# Antibody mutations against a Bacteroidota regulator

The target was a putative transcriptional regulator from Bacteroidota.

Target sequence: MDIKRVERISKALSDPSRIKILQSVSKKKTCLYCTEIGDIIDLAQPSISHHLKQLVDADLIISEKEGRSVKYRLNNEVIDDYTKFLTDLKV

Starting antibody Fv, each chain numbered sequentially: VH: EVQLVESGGGLVQPGGSLRLSCAASGFDFSKKSMNWVRQAPGKGLEWVGQIYSSDHGYTTHYAESVKGRFTISRDDSKNSLYLQMNSLKTEDTAVYYCARFARGTPEGTYWGQGTTVTVSS VL: DIVMTQTPLSLSVTPGQPASISCKSSQSLSYGGGQNYLNWVLQKPGQSPQRLIYEGSKRASGVPDRFSGSGSGTDFTLKISRVEAEDVGVYYCMQDYDHNTFGQGTKLEIK

Modelled complex:
């Protein structure tokens, strides 16, 4: 994983609301729908949409259209790669 | 039972300052965003601002009419919400409500009884 | 800020007759698969406000079924099928899409 990709992921993780969103998506074994996020996350909807975009742009979550709905799931591959990067820093 | 009780209202001169308090009980205050709403005499409801919970970094947002003059804060250990009002104007005269809004649930919104702020010479 | 515009601003209704209040927003309040971030709130004389309708059309707990909400996007309507004396007060639409803003209010009176 190159340094610029590490930086993008690190910036996306550097917000308590985005951490809460990731935790909420993680608790759903399948997917978390766009409408479910608005019911779970106590933020203005434009703020939720902005955070979701930042998480998608960092590849931490994957968005999929399902009819008129959008659903989100964790990108476990990226999470694994980032975790490996951090673990490899240890002496 | 959810209860919200405002206090600290009073008479103040233009340019003055006042601090309102809201005591919350009957719910997990630390997990909820909280709002201030005001109602000028004979007028409608006007949203003043809100503060998010610790889950969202305690960030604050304000109506344009009060931005730069009012500051919302909270103390989760005391279940208390605060509104610091500075540079008060006569148009800030209103009853001020502390409110918890709930999206996506059949439960109603929760409001206090209000505290009156009068700004006059 | 999202601007909420109510019409009419005042209603005088004979008991037992229907009433209708319109609310228009300056931008869409719909999200996802049709979830609408629009509430109707009643402030009875001398009381704190109480929510009647959430998500555009869903009744809050304890609200009589003579109250109904409809609409989507930017246009919403509250209907009272049969107005009763206890329905007197000021009705507000309130958006909760981007923080909270209120319409100007509609005063309902019995004639």
């Amino acid at each position: 994983m190159d340094i610029k990709r590490v930086e993008r992921i690190s910036k996306a993780l550097s917000d308590p609301s985005r951490i809460k969103i990731l935790q909420s998506v993680s608790k759903k074994k399948t997917c978390l729908y766009c409408t479910e996020i608005g019911d779970i996350i106590d933020l203005a909807q434009p703020s939720i949409s902005h955070h979701l975009k930042q998480l998608v742009d960092a590849d931490l979550i994957i968005s999929e259209k399902e009819g008129r709905s959008v659903k989100y799931r964790l990108n476990n591959e990226v999470i694994d790669d980032y975790t490996k990067f951090l673990t490899d820093l240890k002496v | 039972e959810v209860q919200l009780v405002e206090s600290g209202g009073g008479l103040v001169q233009p340019g003055g300052s006042l601090r309102l308090s809201c005591a919350a009980s009957g719910f997990d205050f630390s997990k909820k965003s909280m709002n201030w709403v005001r109602q000028a005499p004979g007028k409608g409801l006007e949203w003043v601002g809100q503060i998010y919970s610790s889950d969202h970094g305690y960030t604050t947002h304000y109506a344009e009419s009060v931005k730069g003059r009012f500051t919302i804060s909270r103390d989760d250990s005391k279940n208390s919400l605060y509104l610091q009002m500075n540079s008060l104007k006569t148009e800030d005269t209103a009853v001020y409500y502390c409110a918890r809004f709930a999206r996506g649930t059949p439960e109603g919104t929760y409001w206090g009884q209000g505290t009156t702020v009068t700004v006059s010479s | 800020d999202i601007v909420m515009t109510q019409t009419p601003l005042s209603l005088s209704v004979t008991p037992g007759q229907p009433a209708s209040i319109s609310c228009k927003s300056s931008q869409s309040l719909s999200y996802g698969g049709g979830q609408n971030y629009l509430n109707w709130v009643l402030q009875k004389p001398g009381q704190s406000p109480q929510r009647l309708i959430y998500e555009g059309s869903k009744r809050a707990s304890g609200v009589p079924d003579r109250f109904s909400g409809s609409g989507s996007g930017t246009d919403f309507t509250l209907k009272i099928s049969r107005v009763e004396a206890e329905d007197v007060g000021v009705y507000y639409c309130m958006q909760d899409y981007d923080h909270n803003t209120f319409g100007q209010g509609t005063k309902l009176e019995i004639k």

Nothing was measured experimentally; all structures and binding effects were computational predictions.

## CDR-H3 and CDR-H2

Step 1 changed heavy-chain arginine 103 to serine and was predicted to be harmful. From CDR-H3, Arg103 had hydrogen-bonded to the target backbone at Gly38 and Leu43. Serine was probably too short to reach that far, although the variant could not be placed reliably on the target.

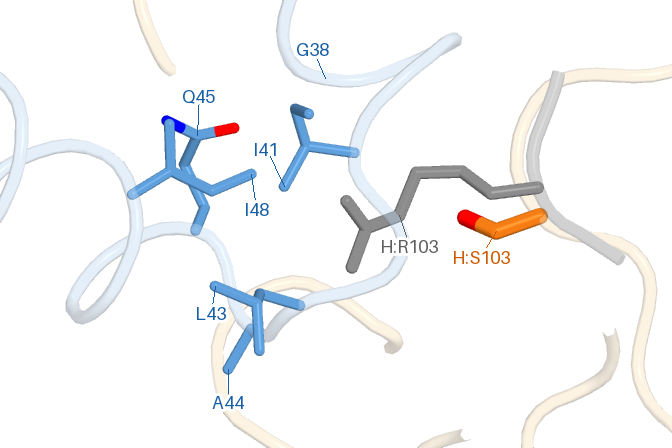
Heavy-chain arginine 103 to serine, overlaid on the earlier pose near target Gly38 and Leu43 (old side chain gray, new orange, target residues blue). Dashes in these pictures mark polar contacts in a single prediction; a bond that most other predictions lack is treated as absent in the text.

Step 2 combined heavy-chain aspartate 55 to serine with glycine 57 to serine, both in CDR-H2, and was predicted to be harmful. Asp55 had formed a salt bridge with target Lys20, while Gly57 only grazed target Pro16. No dependable binding mode emerged; either the lost charge or reduced loop flexibility could have mattered.

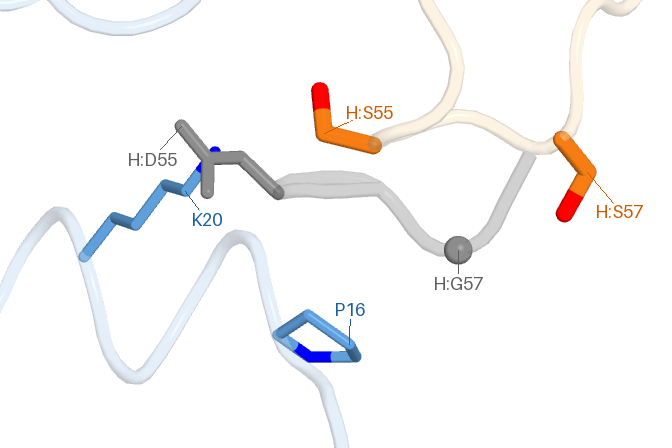
Heavy-chain aspartate 55 to serine and glycine 57 to serine, with target Pro16 and Lys20.

## CDR-L1 and the surrounding loops

Step 3, light-chain glycine 33 to arginine, was predicted to be harmless. Glycine had made no lasting contact, whereas arginine packed against and hydrogen-bonded to target Tyr33 and formed a salt bridge with target Glu66. These extra contacts brought no evident advantage, and the mutation was not kept.

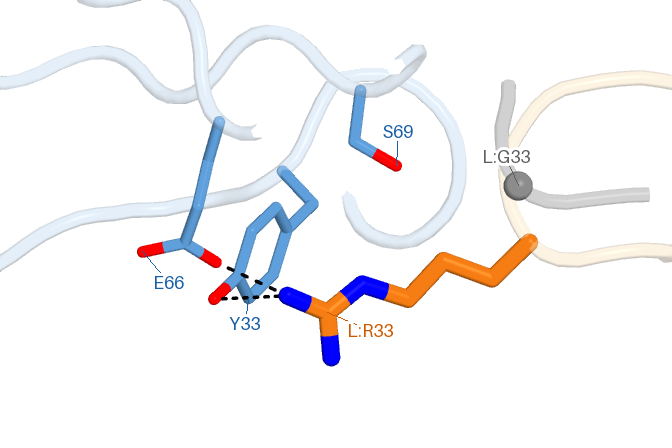
Light-chain glycine 33 to arginine, with target Tyr33 and Glu66.

Step 4 brought together heavy-chain histidine 56 to lysine, heavy-chain glycine 57 to isoleucine and light-chain tyrosine 37 to leucine. The combination was predicted to be harmful. It removed two rings that both packed and hydrogen-bonded: His56 at target Ser17, and Tyr37 at target Gln45. The resulting pose was uncertain, and no single mutation could be blamed.

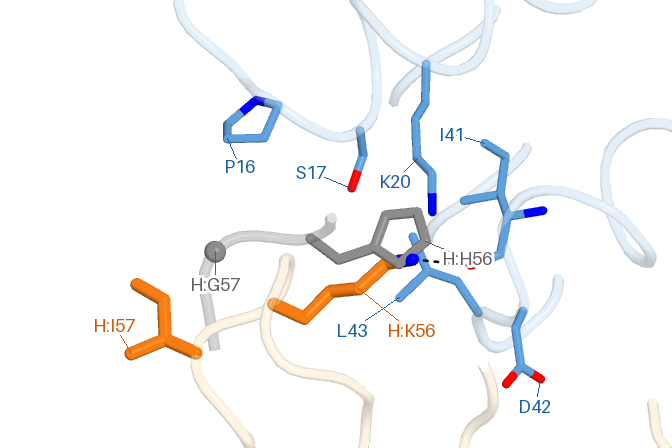
Heavy-chain histidine 56 to lysine and glycine 57 to isoleucine, with target Pro16, Ser17 and Leu43.

In step 5, heavy-chain arginine 103 to proline, light-chain glycine 33 to alanine and light-chain tyrosine 97 to phenylalanine were together predicted to be harmful. No reliable complex was obtained. Phenylalanine retained a ring like the one Tyr97 had laid against target Gln45 and Pro46, but proline could not donate Arg103's hydrogen bonds, making it a plausible cause.

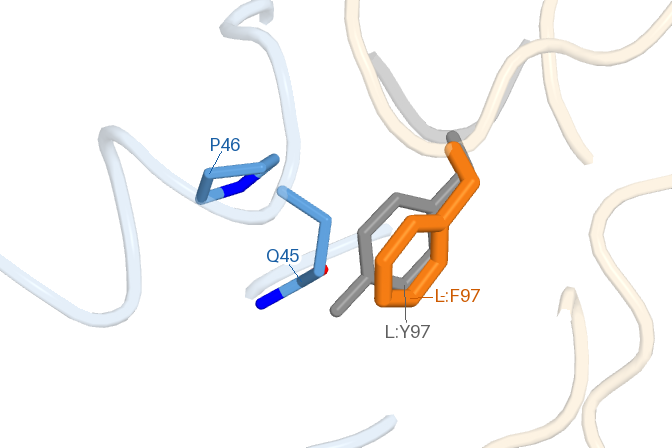
Light-chain tyrosine 97 to phenylalanine, overlaid on the earlier pose near target Gln45 and Pro46.

Step 6 paired heavy-chain tyrosine 52 to asparagine with light-chain glycine 32 to aspartate. The pair was predicted to be helpful, and this variant became the current lead. Asn52 stayed against target Leu43 but gave up tyrosine's hydrogen bond to the Ala44 backbone. Asp32 settled against target Cys34 and Thr35, while light-chain Tyr31 lost its packing. A better-seated CDR-L1 was one possible explanation, but neither mutation was tested alone.

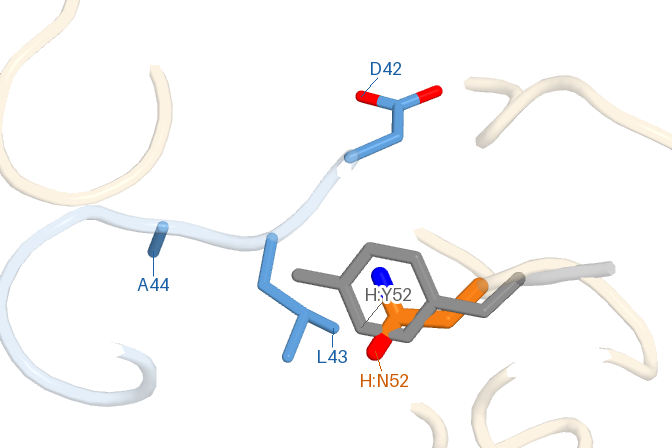
Heavy-chain tyrosine 52 to asparagine, with target Leu43 and Ala44.

Step 7, light-chain tyrosine 37 to phenylalanine, was predicted to be helpful and was carried forward. Removing the hydroxyl cost a hydrogen bond to target Gln45, but the ring now rested on both Thr35 and Gln45. Heavy-chain Arg103 gained a hydrogen bond to Gln45, and the light-chain Asp32 backbone gained one to Thr35. The mutation apparently allowed a closer fit while leaving Gln45 with a polar partner.

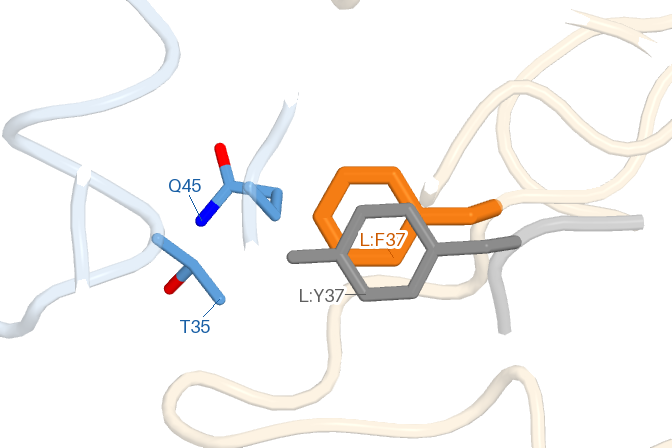
Light-chain tyrosine 37 to phenylalanine, with target Thr35 and Gln45.

Step 8 introduced heavy-chain threonine 105 to serine and light-chain glutamine 35 to histidine, which were predicted to be harmless. Position 105 had no stable target contact either way, and histidine lay against target Thr35 as glutamine had. Neither mutation was retained.

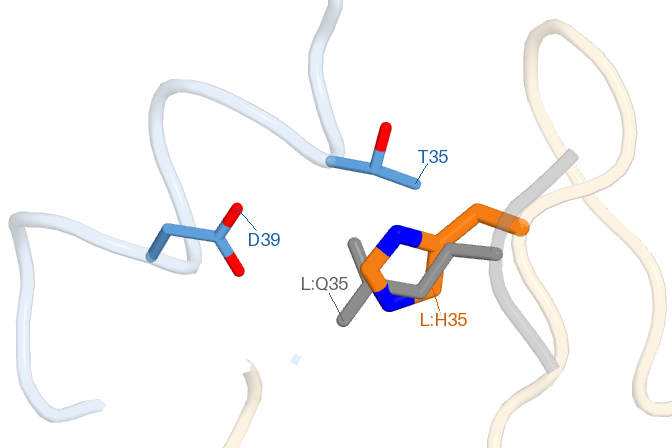
Light-chain glutamine 35 to histidine, with target Thr35 and Asp39.

Step 9 combined heavy-chain lysine 32 to serine, light-chain glutamine 35 to asparagine and light-chain phenylalanine 37 to tyrosine. This was predicted to be harmful. The first two positions kept their contacts. Tyr37 recovered its hydrogen bond to target Gln45 but left Thr35, and the hydrogen bonds gained in step 7 disappeared, consistent with a preference for phenylalanine.

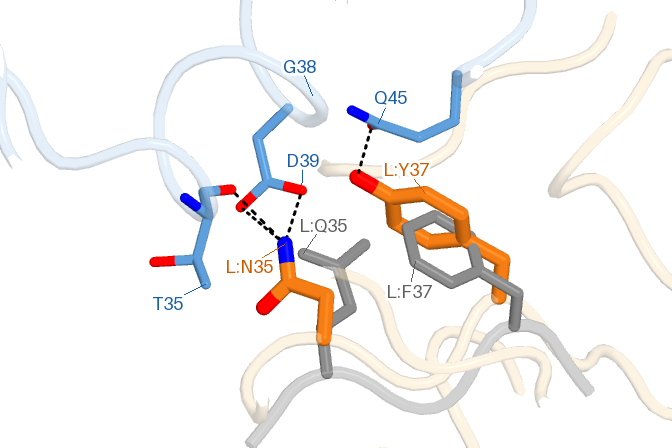
Light-chain phenylalanine 37 to tyrosine and glutamine 35 to asparagine, with target Thr35 and Gln45.

## CDR-L3 and CDR-H1

Step 10, light-chain aspartate 98 to glutamate, was predicted to be harmful. Both side chains packed against target Pro46, but heavy-chain Arg103 lost its bond to target Gln45, and light-chain Asp32 lost contacts with target Tyr33 and Thr35. With the charge unchanged, the extra methylene in CDR-L3 may have shifted the wider interface.

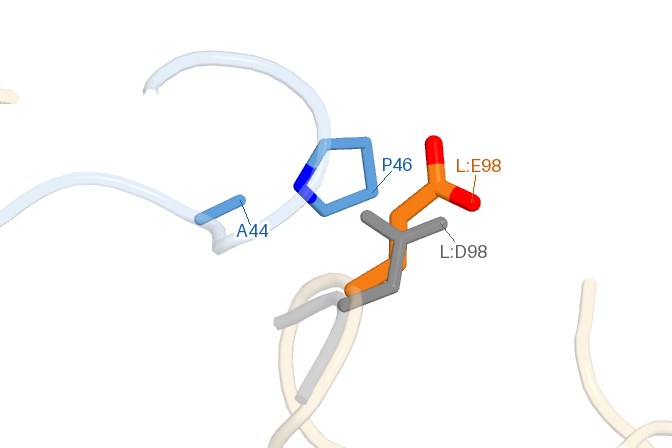
Light-chain aspartate 98 to glutamate, with target Ala44 and Pro46.

Step 11 joined heavy-chain serine 33 to isoleucine with light-chain glycine 33 to arginine and light-chain aspartate 98 to glutamate. The set was predicted to be very harmful, and no trustworthy pose was found. Ser33 had hydrogen-bonded with target Asp42, a polar setting probably ill suited to a branched hydrocarbon. That mismatch may have compounded the cost of Glu98.

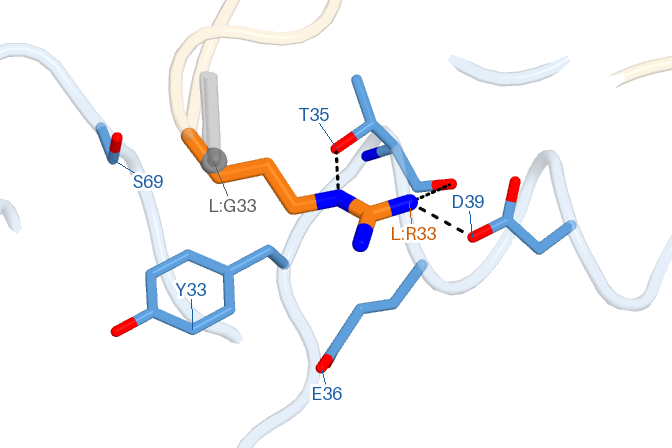
Light-chain glycine 33 to arginine, with target Tyr33 and Thr35.

## Around target Asp39 and Asp42

Step 12 made three mutations: heavy-chain lysine 31 to serine, heavy-chain glycine 104 to lysine and light-chain alanine 60 to leucine. They were predicted to be helpful, and all entered the current lead. Where glycine had made no lasting contact, Lys104 reached from CDR-H3 to form a salt bridge with target Asp39. The other two gained no contacts, so this charge pairing was the likeliest explanation, though it was not isolated.

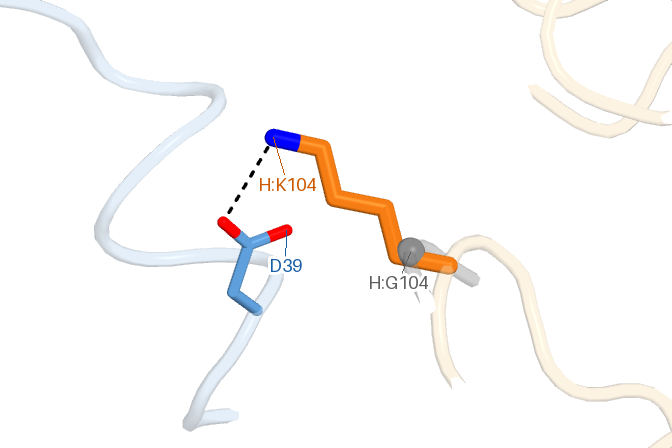
Heavy-chain glycine 104 to lysine, with target Asp39.

In step 13, heavy-chain lysine 104 to glycine plus light-chain glutamine 35 to histidine was predicted to be harmful. The salt bridge to target Asp39 vanished, while His35 leaned on target Thr35. Because histidine had been tolerated in step 8, losing the lysine seemed the more probable cause.

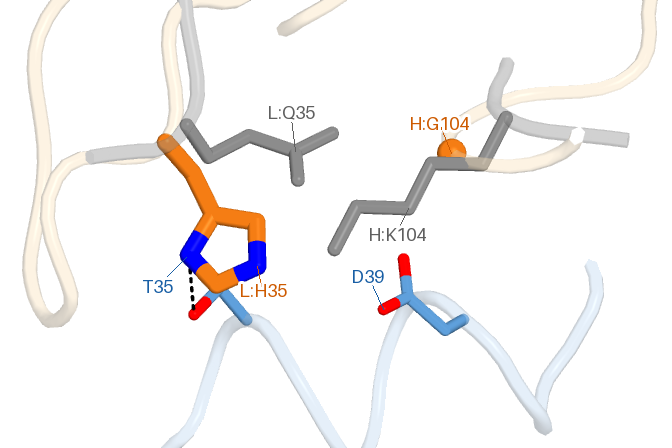
Light-chain glutamine 35 to histidine and heavy-chain lysine 104 to glycine, with target Thr35 and Asp39.

Step 14 combined heavy-chain lysine 32 to leucine, light-chain glutamine 35 to histidine and light-chain histidine 99 to methionine. They were predicted to be harmless and were not kept. Leu32 and Met99 stayed at the fringe of the interface, and His35 met target Thr35. Heavy-chain Arg100 gained a salt bridge to target Asp42, without evident overall benefit.

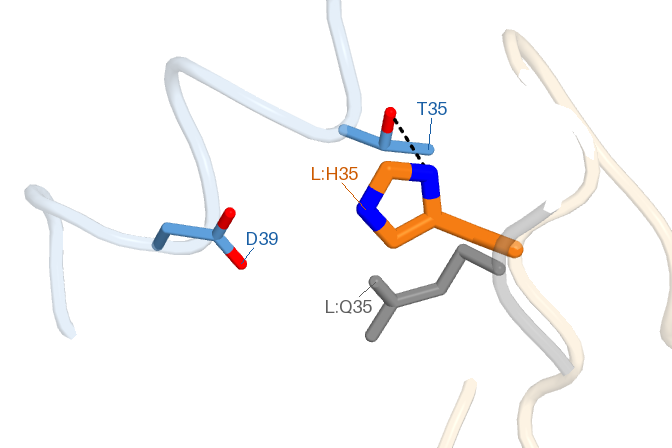
Light-chain glutamine 35 to histidine, with target Thr35 and Asp39.

## Across the heavy-chain and light-chain loops

Step 15 introduced heavy-chain lysine 32 to arginine, heavy-chain arginine 103 to leucine and light-chain aspartate 32 to isoleucine. This was predicted to be very harmful. Leucine could not replace Arg103's hydrogen bond to the target Leu43 backbone, and isoleucine put a hydrocarbon where Asp32 had met target Tyr33 and Ser69. As with the other replacements of Arg103, the antibody's placement became uncertain.

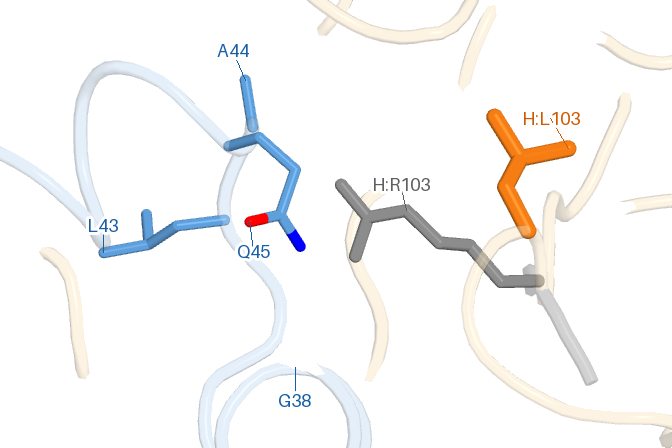
Heavy-chain arginine 103 to leucine, with target Gly38, Leu43 and Gln45.

In step 16, heavy-chain lysine 32 to phenylalanine, heavy-chain aspartate 55 to serine and light-chain histidine 99 to phenylalanine were predicted to be very harmful. Phe32 remained peripheral and Phe99 packed against target Ala44, while heavy-chain Asn52 lost its packing on target Leu43. Ser55 hydrogen-bonded to target Lys20 but could not preserve the salt bridge. Together with step 2, this suggested that the negative charge mattered.

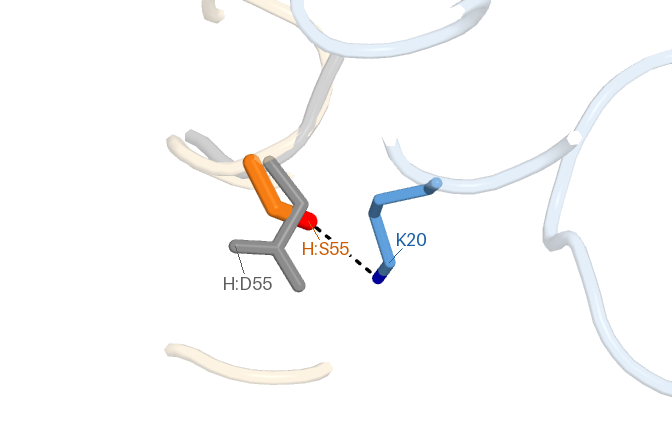
Heavy-chain aspartate 55 to serine, with target Lys20.

Step 17 made three heavy-chain mutations: aspartate 28 to threonine, lysine 32 to leucine and threonine 109 to aspartate. The trio was predicted to be helpful and was adopted. None made substantial target contact, although heavy-chain Ser33 and Arg100 gained a hydrogen bond and a salt bridge, respectively, to target Asp42. Both had also appeared in step 14 without benefit, so the contacts did not fully explain this result.

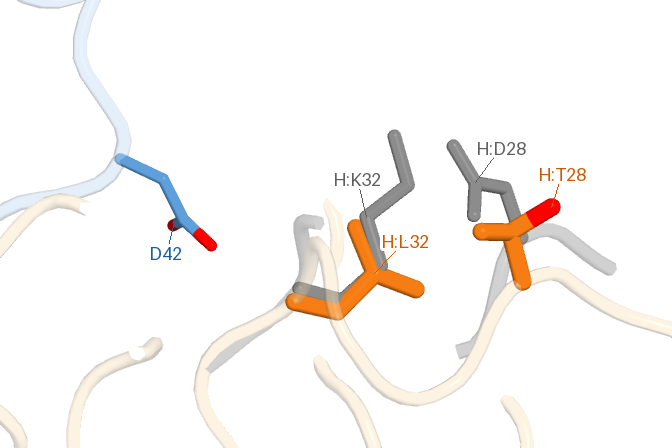
Heavy-chain lysine 32 to leucine and aspartate 28 to threonine, with target Asp42.

Step 18 combined heavy-chain serine 33 to tyrosine, light-chain phenylalanine 37 to tyrosine and light-chain tyrosine 97 to arginine. It was predicted to be very harmful and gave no credible pose. Crowding at target Asp42, the restored hydroxyl near target Gln45 and the loss of a ring against target Pro46 could each have contributed.

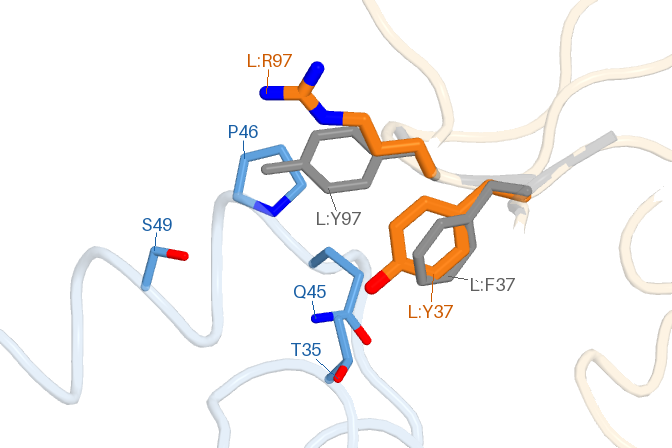
Light-chain tyrosine 97 to arginine and phenylalanine 37 to tyrosine, overlaid on the earlier pose near target Thr35, Gln45 and Pro46.

## The whole interface

The best design came from step 17 and also carried the mutations of steps 6, 7 and 12. It was predicted to be far better than the start, with moderate confidence in its modelled interface.

Final sequence: VH: EVQLVESGGGLVQPGGSLRLSCAASGFTFSSLSMNWVRQAPGKGLEWVGQINSSDHGYTTHYAESVKGRFTISRDDSKNSLYLQMNSLKTEDTAVYYCARFARKTPEGDYWGQGTTVTVSS VL: DIVMTQTPLSLSVTPGQPASISCKSSQSLSYDGGQNFLNWVLQKPGQSPQRLIYEGSKRLSGVPDRFSGSGSGTDFTLKISRVEAEDVGVYYCMQDYDHNTFGQGTKLEIK

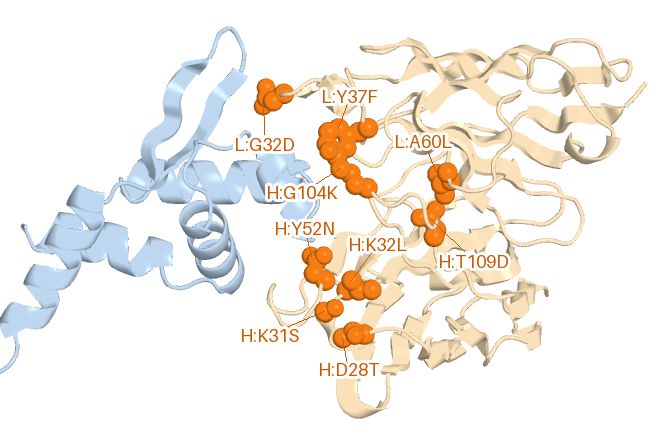
The final complex, with the target pale blue, the antibody pale orange and side chains that differ from the start as orange spheres.

The predictions favored complementary charges on the heavy chain: Asp55 facing target Lys20, Lys104 facing target Asp39, and Arg100 facing target Asp42. They also favored a long hydrogen-bond donor, heavy-chain Arg103, at target Gln45 and the backbone of Gly38 and Leu43. Small, polar heavy-chain Ser33 met target Asp42, while heavy-chain Asn52 and His56 covered target Leu43, with His56 also bonding to Ser17.

On the light chain, they favored Phe37, a ring without a hydroxyl, against target Thr35 and Gln45, and the short Asp98 against target Pro46. Aromatic Tyr97 at target Gln45 and Pro46, and polar Asp32 at target Tyr33, Thr35 and Ser69, completed the surface, though neither was varied alone.

The predictions argued against replacing heavy-chain Arg103 or lengthening light-chain Asp98. Less directly, through combined mutations, they argued against removing the charges at heavy-chain positions 55 and 104 or adding bulk at heavy-chain position 33.